Client: The target is a plasmid stabilization system protein from a termite gut metagenome: MVVEWSDVAKDDLKQITRYLENNWSAKVVNKFARNMDKEVDRITLFPCAFPVVHRKKDVRSCDVRRCVVSKINSIYYSVKENTILILAIIDNRQSSSPYT

The starting binder is this nanobody, numbered sequentially along its chain: EVQLLESGGGEVQPGGSLRLSCAASGFTVGTSSMSWYRQAPGKQREWVSVISSSGITNYAESVKGRFTISRDNAKNTLYLQMSSLRAEDTAVYYCAKYGSVLTGDYGTYWGQGTLVTVKP

Consultant: Every structure and binding change here comes from a computed prediction of the interface, not from measurement.

Client: In the first trial, would changing the binder's Tyr106 to Leu make it better?

Consultant: Probably, yes, and this variant becomes the template, the design that further substitutions build on. Tyr106, in CDR3, lies against the target's Trp5, Lys10 and Leu13. Leucine gives up Lys10 but keeps the hydrophobic partners, which a smaller aliphatic side chain may fit more comfortably. Nearby, the binder's Ser100 gains a hydrogen bond to the target's Asp37, while its Val101 stops packing against that residue.

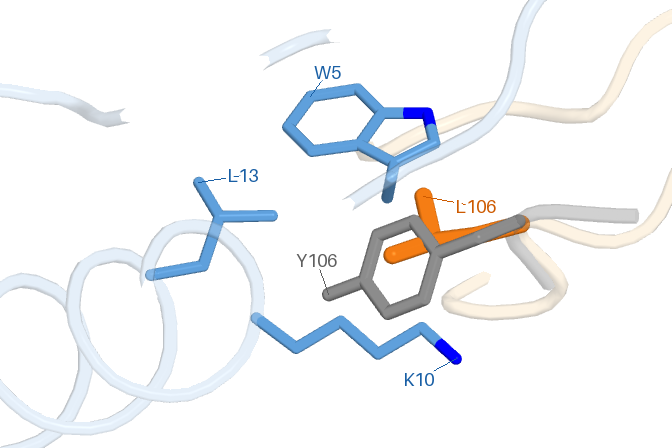
Tyr106 to Leu, with the old side chain in gray, the new one in orange and the target's Trp5, Lys10 and Leu13 in blue. Each close-up shows one of several predicted models, with close polar atoms joined by dashes; the text goes by what most predictions agree on, which may be fewer bonds.

Client: Does Ser52 to Asp, in CDR2, strengthen binding?

Consultant: No, predicted binding stays about the same, so the template keeps serine. Both side chains rest against the target's Asp41 and Leu45. Aspartate also puts a negative charge close to that of Asp41, which would normally be unfavorable, and the contacts don't explain why it costs so little.

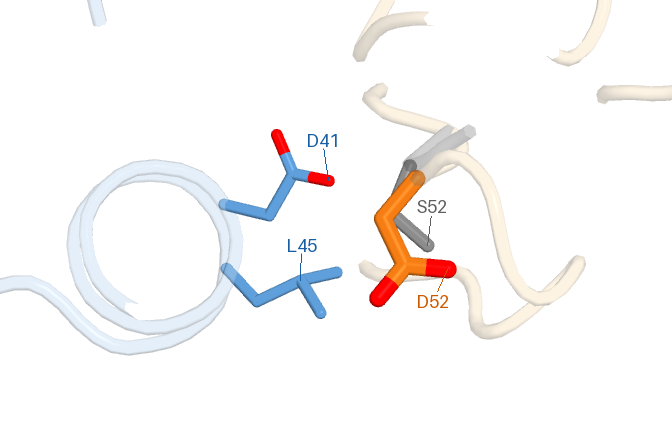
Ser52 to Asp beside the target's Asp41 and Leu45.

Client: Could Val101 to Phe, in CDR3, boost the binder's affinity?

Consultant: No, it is predicted to reduce binding sharply. Valine nestles among the target's Trp5, Leu13, Ala33 and Met36, with its backbone hydrogen bonded to Asp37. With phenylalanine, the binder has no reliable predicted placement, so its new contacts are unknown. A reasonable inference is that the ring is too bulky for this hydrophobic pocket. Valine stays.

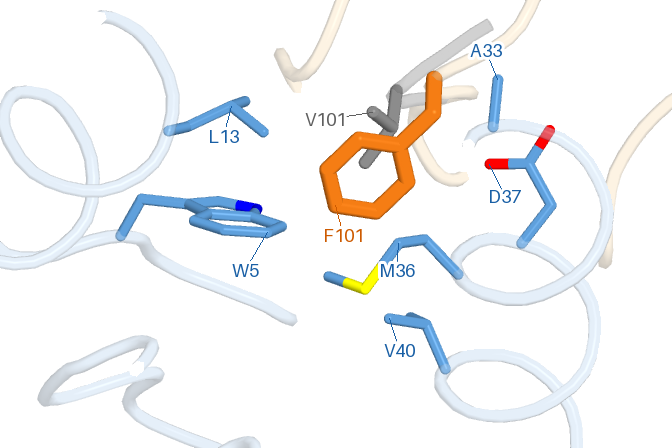
Val101 to Phe among the target's Trp5, Leu13, Ala33, Met36, Asp37 and Val40.

Client: Should Asn58 to Phe, in CDR2, be adopted or avoided?

Consultant: Avoided, as predicted binding drops a long way. In the template, Asn58 makes a hydrogen bond to the backbone of the target's Leu45. A phenylalanine side chain cannot supply that bond, which may be the problem, although the modelled complex is too uncertain to show what the ring does instead.

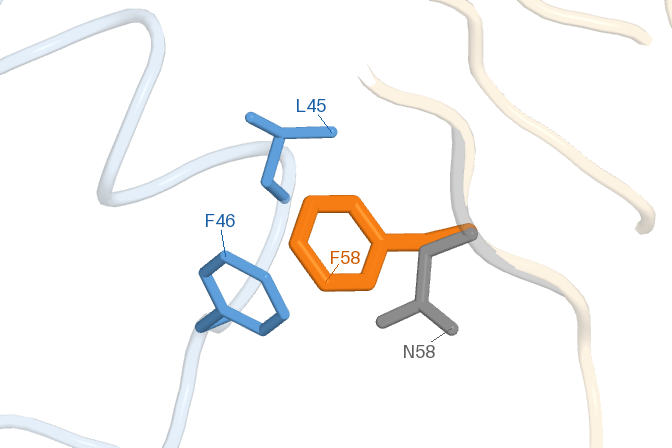
Asn58 to Phe, with the variant laid onto the template's pose, near the target's Leu45 and Phe46.

Client: Would Asn58 to Ile together with Leu106 to Ile make the binder better?

Consultant: Probably not; it looks far worse, and neither substitution is kept. Isoleucine at 58 lacks the amide that bonds to the target's Leu45 backbone. At 106 it moves the branch point closer to the main chain, which could alter the fit against the target's Trp5 and Leu13. No dependable arrangement emerges for the complex, and this trial cannot divide the blame.

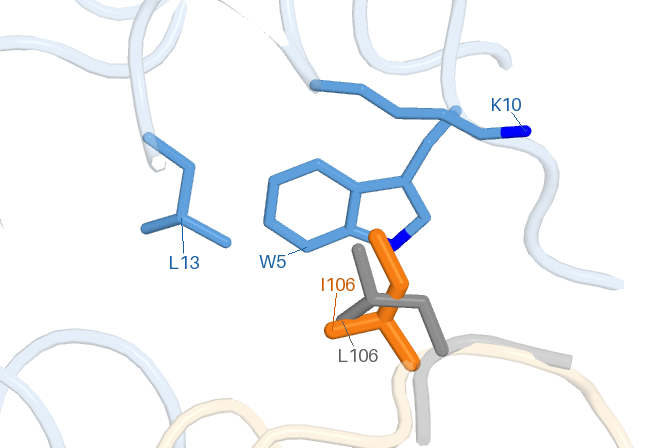
Leu106 to Ile beside the target's Trp5, Lys10 and Leu13.

Client: Does pairing Ser33 to Met, in CDR1, with Ser53 to Thr, in CDR2, strengthen binding?

Consultant: Yes, it is predicted to, and both enter the template. Each serine forms a hydrogen bond with the target's Asp41. Met33 trades its bond for packing against Asp41, Thr44 and Leu45, while Thr53 keeps its bond and also leans on Asp41. The added nonpolar contact may outweigh the losses elsewhere: the binder's Val50 leaves the target's Leu45, its Tyr98 leaves Val2, and its Thr108 no longer bonds to the Val3 backbone. This trial alone cannot say which substitution matters.

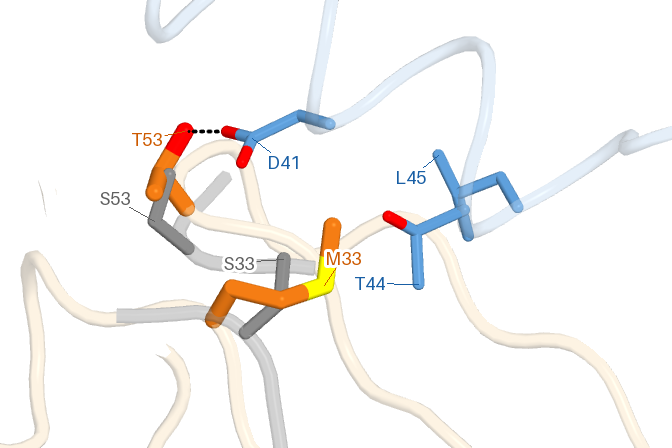
Ser33 to Met and Ser53 to Thr with the target's Asp41, Thr44 and Leu45.

Client: Could returning the binder's Thr53 to Ser boost affinity?

Consultant: No, predicted binding stays level, and the template retains threonine. Serine preserves the hydrogen bond to the target's Asp41 and loses only the packing against it, so threonine's methyl group seems dispensable. Since Met33 does about as well with either residue at 53, the preceding gain probably belongs to the methionine.

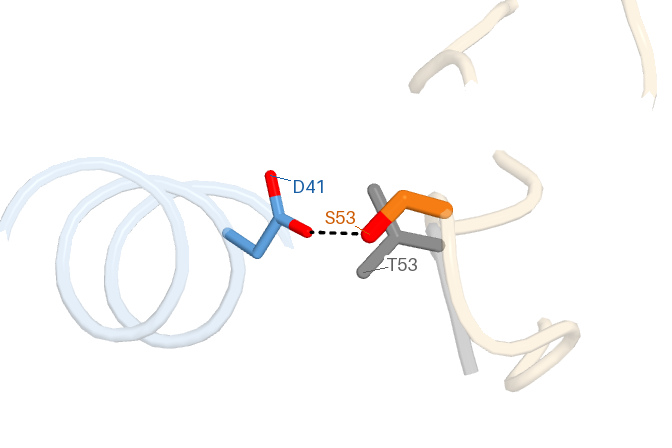
Thr53 to Ser next to the target's Asp41.

Client: Should the binder take Val101 to Lys or avoid it?

Consultant: Avoid it, because modelled binding falls steeply. Valine's neighbors on the target, Trp5, Leu13, Ala33 and Met36, are all nonpolar. Lysine is longer and carries a charge that is costly to take out of water. Either feature could be responsible, but the prediction doesn't settle on a binding position, so that remains an inference.

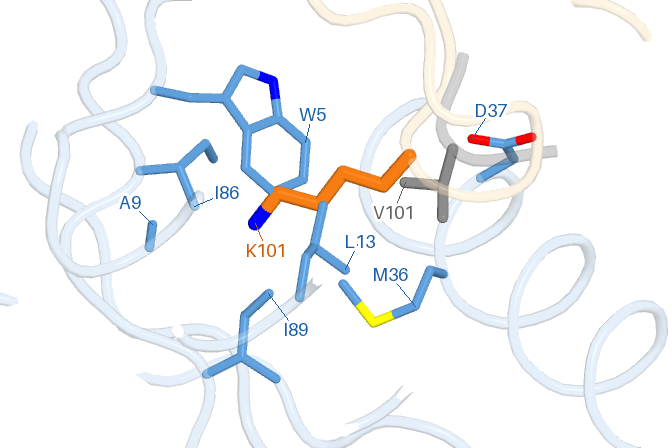
Val101 to Lys, overlaid on the template's pose, with target residues including Trp5, Leu13, Met36 and Asp37.

Client: Would Val101 to Met make the binder better?

Consultant: Probably not; it looks much worse, and valine remains. Methionine keeps the backbone hydrogen bond to the target's Asp37, still touches Leu13, Ala33 and Met36, and reaches Phe32. However, it loses Trp5, and the binder's Leu106 comes away from the target's Leu13. Being hydrophobic is apparently not enough here: a longer side chain may disturb the way the rest of CDR3 sits.

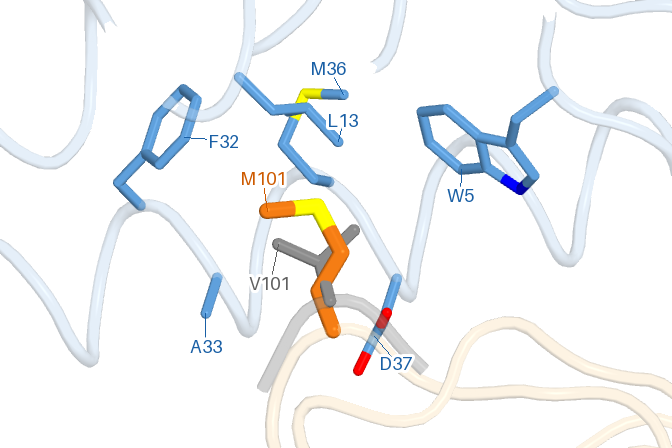
Val101 to Met among the target's Trp5, Leu13, Phe32, Ala33, Met36 and Asp37.

Client: Does Met33 to Leu strengthen the binder's hold on the target?

Consultant: Yes, computed binding improves, and Leu33 joins the template. Leucine keeps methionine's contacts with the target's Asp41 and Thr44 but no longer reaches Leu45. The binder's Val50 returns to Leu45, its Ser52 gains packing against Asp41, and its framework Tyr37 does the same with Met1. Leucine may offer more nonpolar surface than serine while leaving its neighbors more room than methionine does.

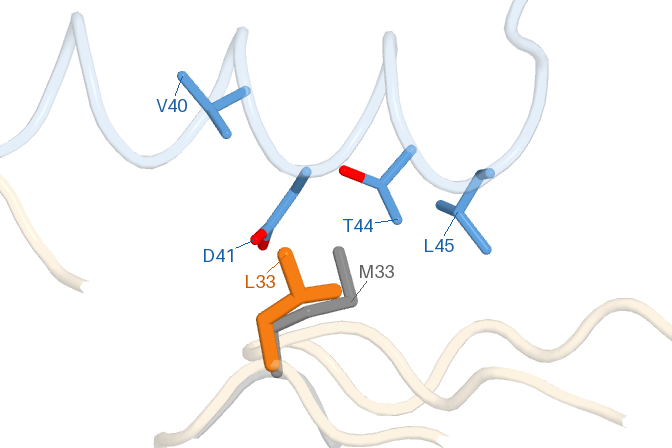
Met33 to Leu beside the target's Val40, Asp41, Thr44 and Leu45.

Client: Could Leu102 to Phe, in CDR3, raise affinity?

Consultant: No, binding is expected to stay level, so leucine is kept. Either residue lies along the target's helix at Asn30, Ala33 and Arg34, with a backbone hydrogen bond to Asp37. The ring finds no new partner, but this spot appears to have room for it, unlike the pocket around neighboring Val101.

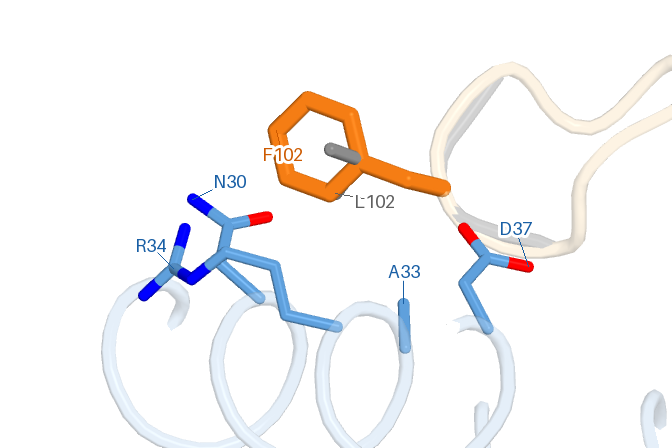
Leu102 to Phe with the target's Asn30, Ala33, Arg34 and Asp37.

Client: Should the CDR2 combination of Val50 to Gly and Asn58 to Leu be used or avoided?

Consultant: Avoided; the predicted loss of binding is large. Glycine gives up valine's packing against the target's Leu45 and makes no lasting contact. Leu58 touches Leu45 and Phe46 but forfeits asparagine's hydrogen bond to the Leu45 backbone. In the binder's framework, Tyr37 and Trp47 stop packing against the target's Met1, and Tyr37 loses its bond to the Val2 backbone. The substitutions can't be separated here, though the result fits the other trials that remove Asn58.

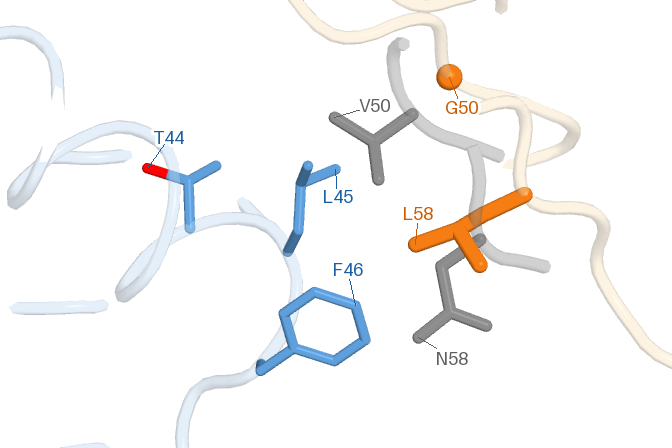
Val50 to Gly and Asn58 to Leu near the target's Thr44, Leu45 and Phe46.

Client: Would Tyr98 to Thr, in CDR3, improve the binder?

Consultant: Probably not; it looks unchanged, and the template keeps tyrosine. Tyr98 bonds to the backbone of the target's Met1 and lies against Met1, Val2, Val3 and Thr44, whereas threonine touches only Val3. The binder's Tyr37 also loses its bond to the Met1 backbone, but gains one to the backbone of the target's Asn82. The binder's Trp47 adds packing and a backbone hydrogen bond with Asn82 as well. These framework contacts may make up for the missing ring.

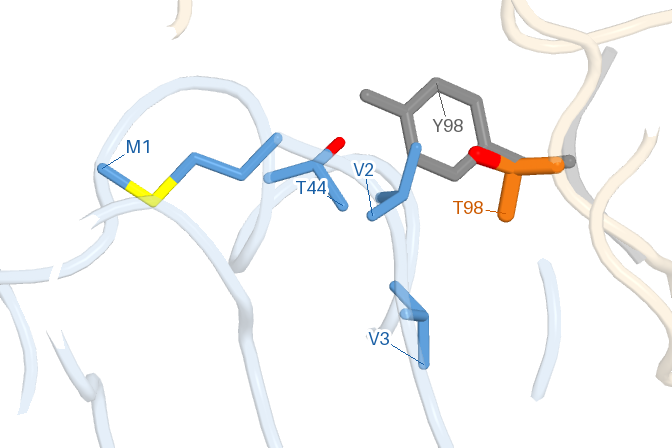
Tyr98 to Thr beside the target's Met1, Val2, Val3 and Thr44.

Client: Does changing the binder's Leu106 to Phe strengthen binding?

Consultant: No, predicted binding gets weaker, so leucine stays. Phenylalanine adds the target's Lys10 to the contacts with Trp5 and Leu13, just as the original tyrosine does. The binder's Val101 again packs against the target's Asp37, and its Ser100 loses the hydrogen bond to that residue. Both aromatic side chains give this pattern, suggesting that a ring here shifts the loop at the expense of that bond.

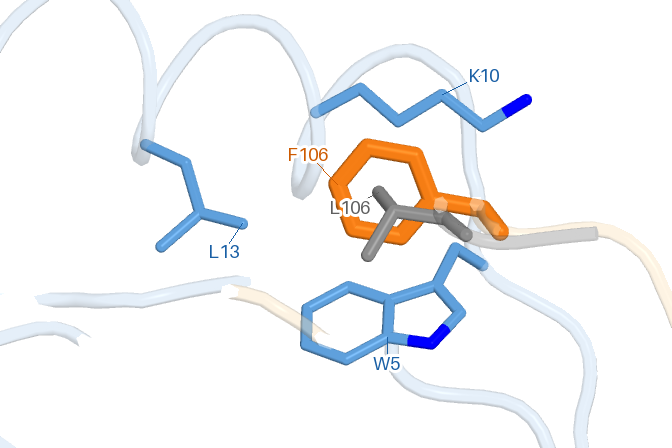
Leu106 to Phe with the target's Trp5, Lys10 and Leu13.

Client: Could Val101 to Glu boost the binder's affinity?

Consultant: No, it is predicted to reduce binding greatly, and the template is unchanged. Glutamate would bring a longer, negatively charged side chain to where valine meets the target's Trp5, Leu13, Ala33 and Met36. The variant cannot be placed on the target with any certainty. Since lysine fares badly too, the pocket seems to suit neither sign of charge.

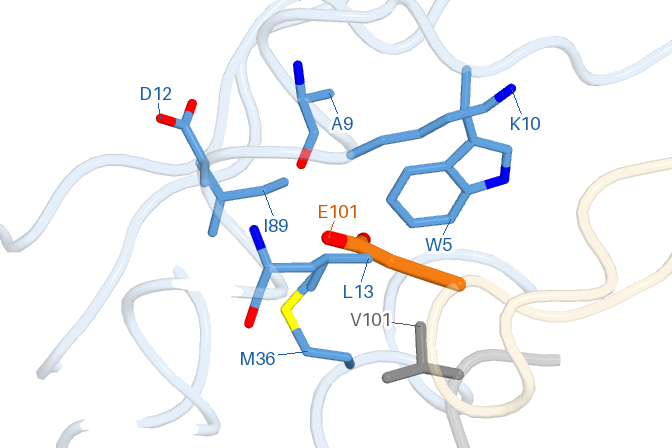
Val101 to Glu, superimposed on the template's pose, with target residues including Trp5, Lys10, Asp12, Leu13 and Met36.

Client: Should the binder adopt or avoid Leu33 to Val combined with Val101 to Tyr?

Consultant: Avoid it, as expected binding drops heavily. Valine at 33 shortens the side chain that meets the target's Asp41 and Thr44, while tyrosine at 101 brings a large ring to the pocket by Trp5 and Met36. The predicted geometry is too doubtful for reading new contacts. The other trials at 101 make tyrosine the likelier culprit, but neither substitution appears alone.

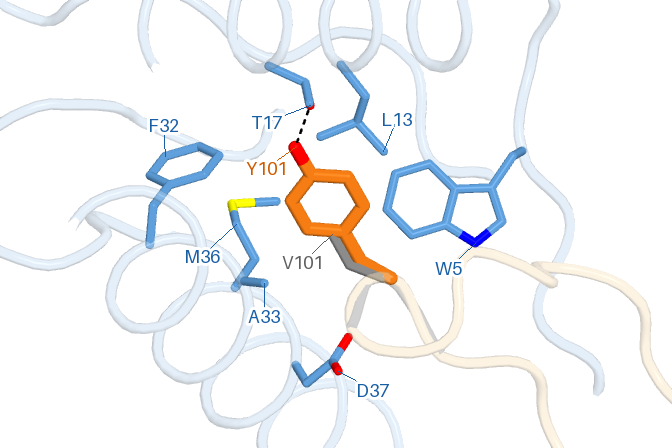
Val101 to Tyr among target residues including Trp5, Leu13, Phe32, Ala33 and Met36.

Client: Which design comes out best overall?

Consultant: The template carrying Ser33 to Leu, Ser53 to Thr and Tyr106 to Leu. Its predicted binding is far better than that of the starting nanobody, and its interface is modelled with moderate confidence. Its sequence is: EVQLLESGGGEVQPGGSLRLSCAASGFTVGTSLMSWYRQAPGKQREWVSVISTSGITNYAESVKGRFTISRDNAKNTLYLQMSSLRAEDTAVYYCAKYGSVLTGDLGTYWGQGTLVTVKP

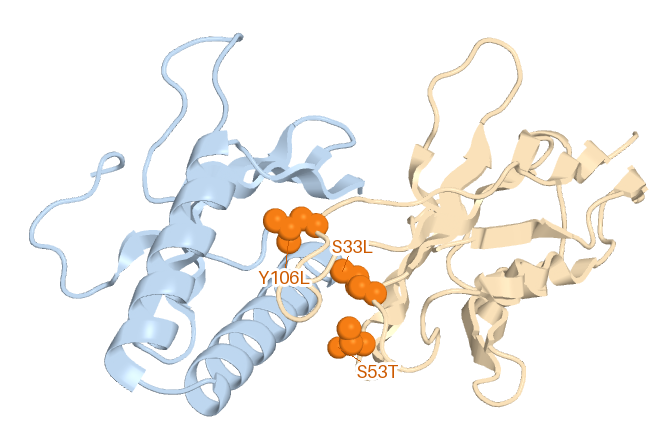
The whole final complex, with the target in pale blue, the binder in pale orange and the side chains that differ from the start as orange spheres.

Client: What does this target want from a binder?

Consultant: The predictions favor compact aliphatic side chains on the hydrophobic patch around the target's Trp5 and Leu13. The binder's position 101 looks especially strict, with valine far ahead of every longer, aromatic or charged replacement tried. At 106, leucine is preferred to an aromatic ring. Alongside them, Ser100 and the backbone of Val101 and Leu102 hydrogen bond to the target's Asp37.

Around the target's Asp41, Thr44 and Leu45, they favor leucine at binder position 33, a small hydroxyl side chain at 53, and asparagine at 58 to bond with the Leu45 backbone. Every variant with a hydrophobic residue at 58 looks far worse, although only phenylalanine appears alone. Binder positions 52, 98 and 102 each tolerate the substitution tried, without gain. The main things to avoid, by these predictions, are extra bulk or charge at 101, a ring at 106 and the loss of Asn58.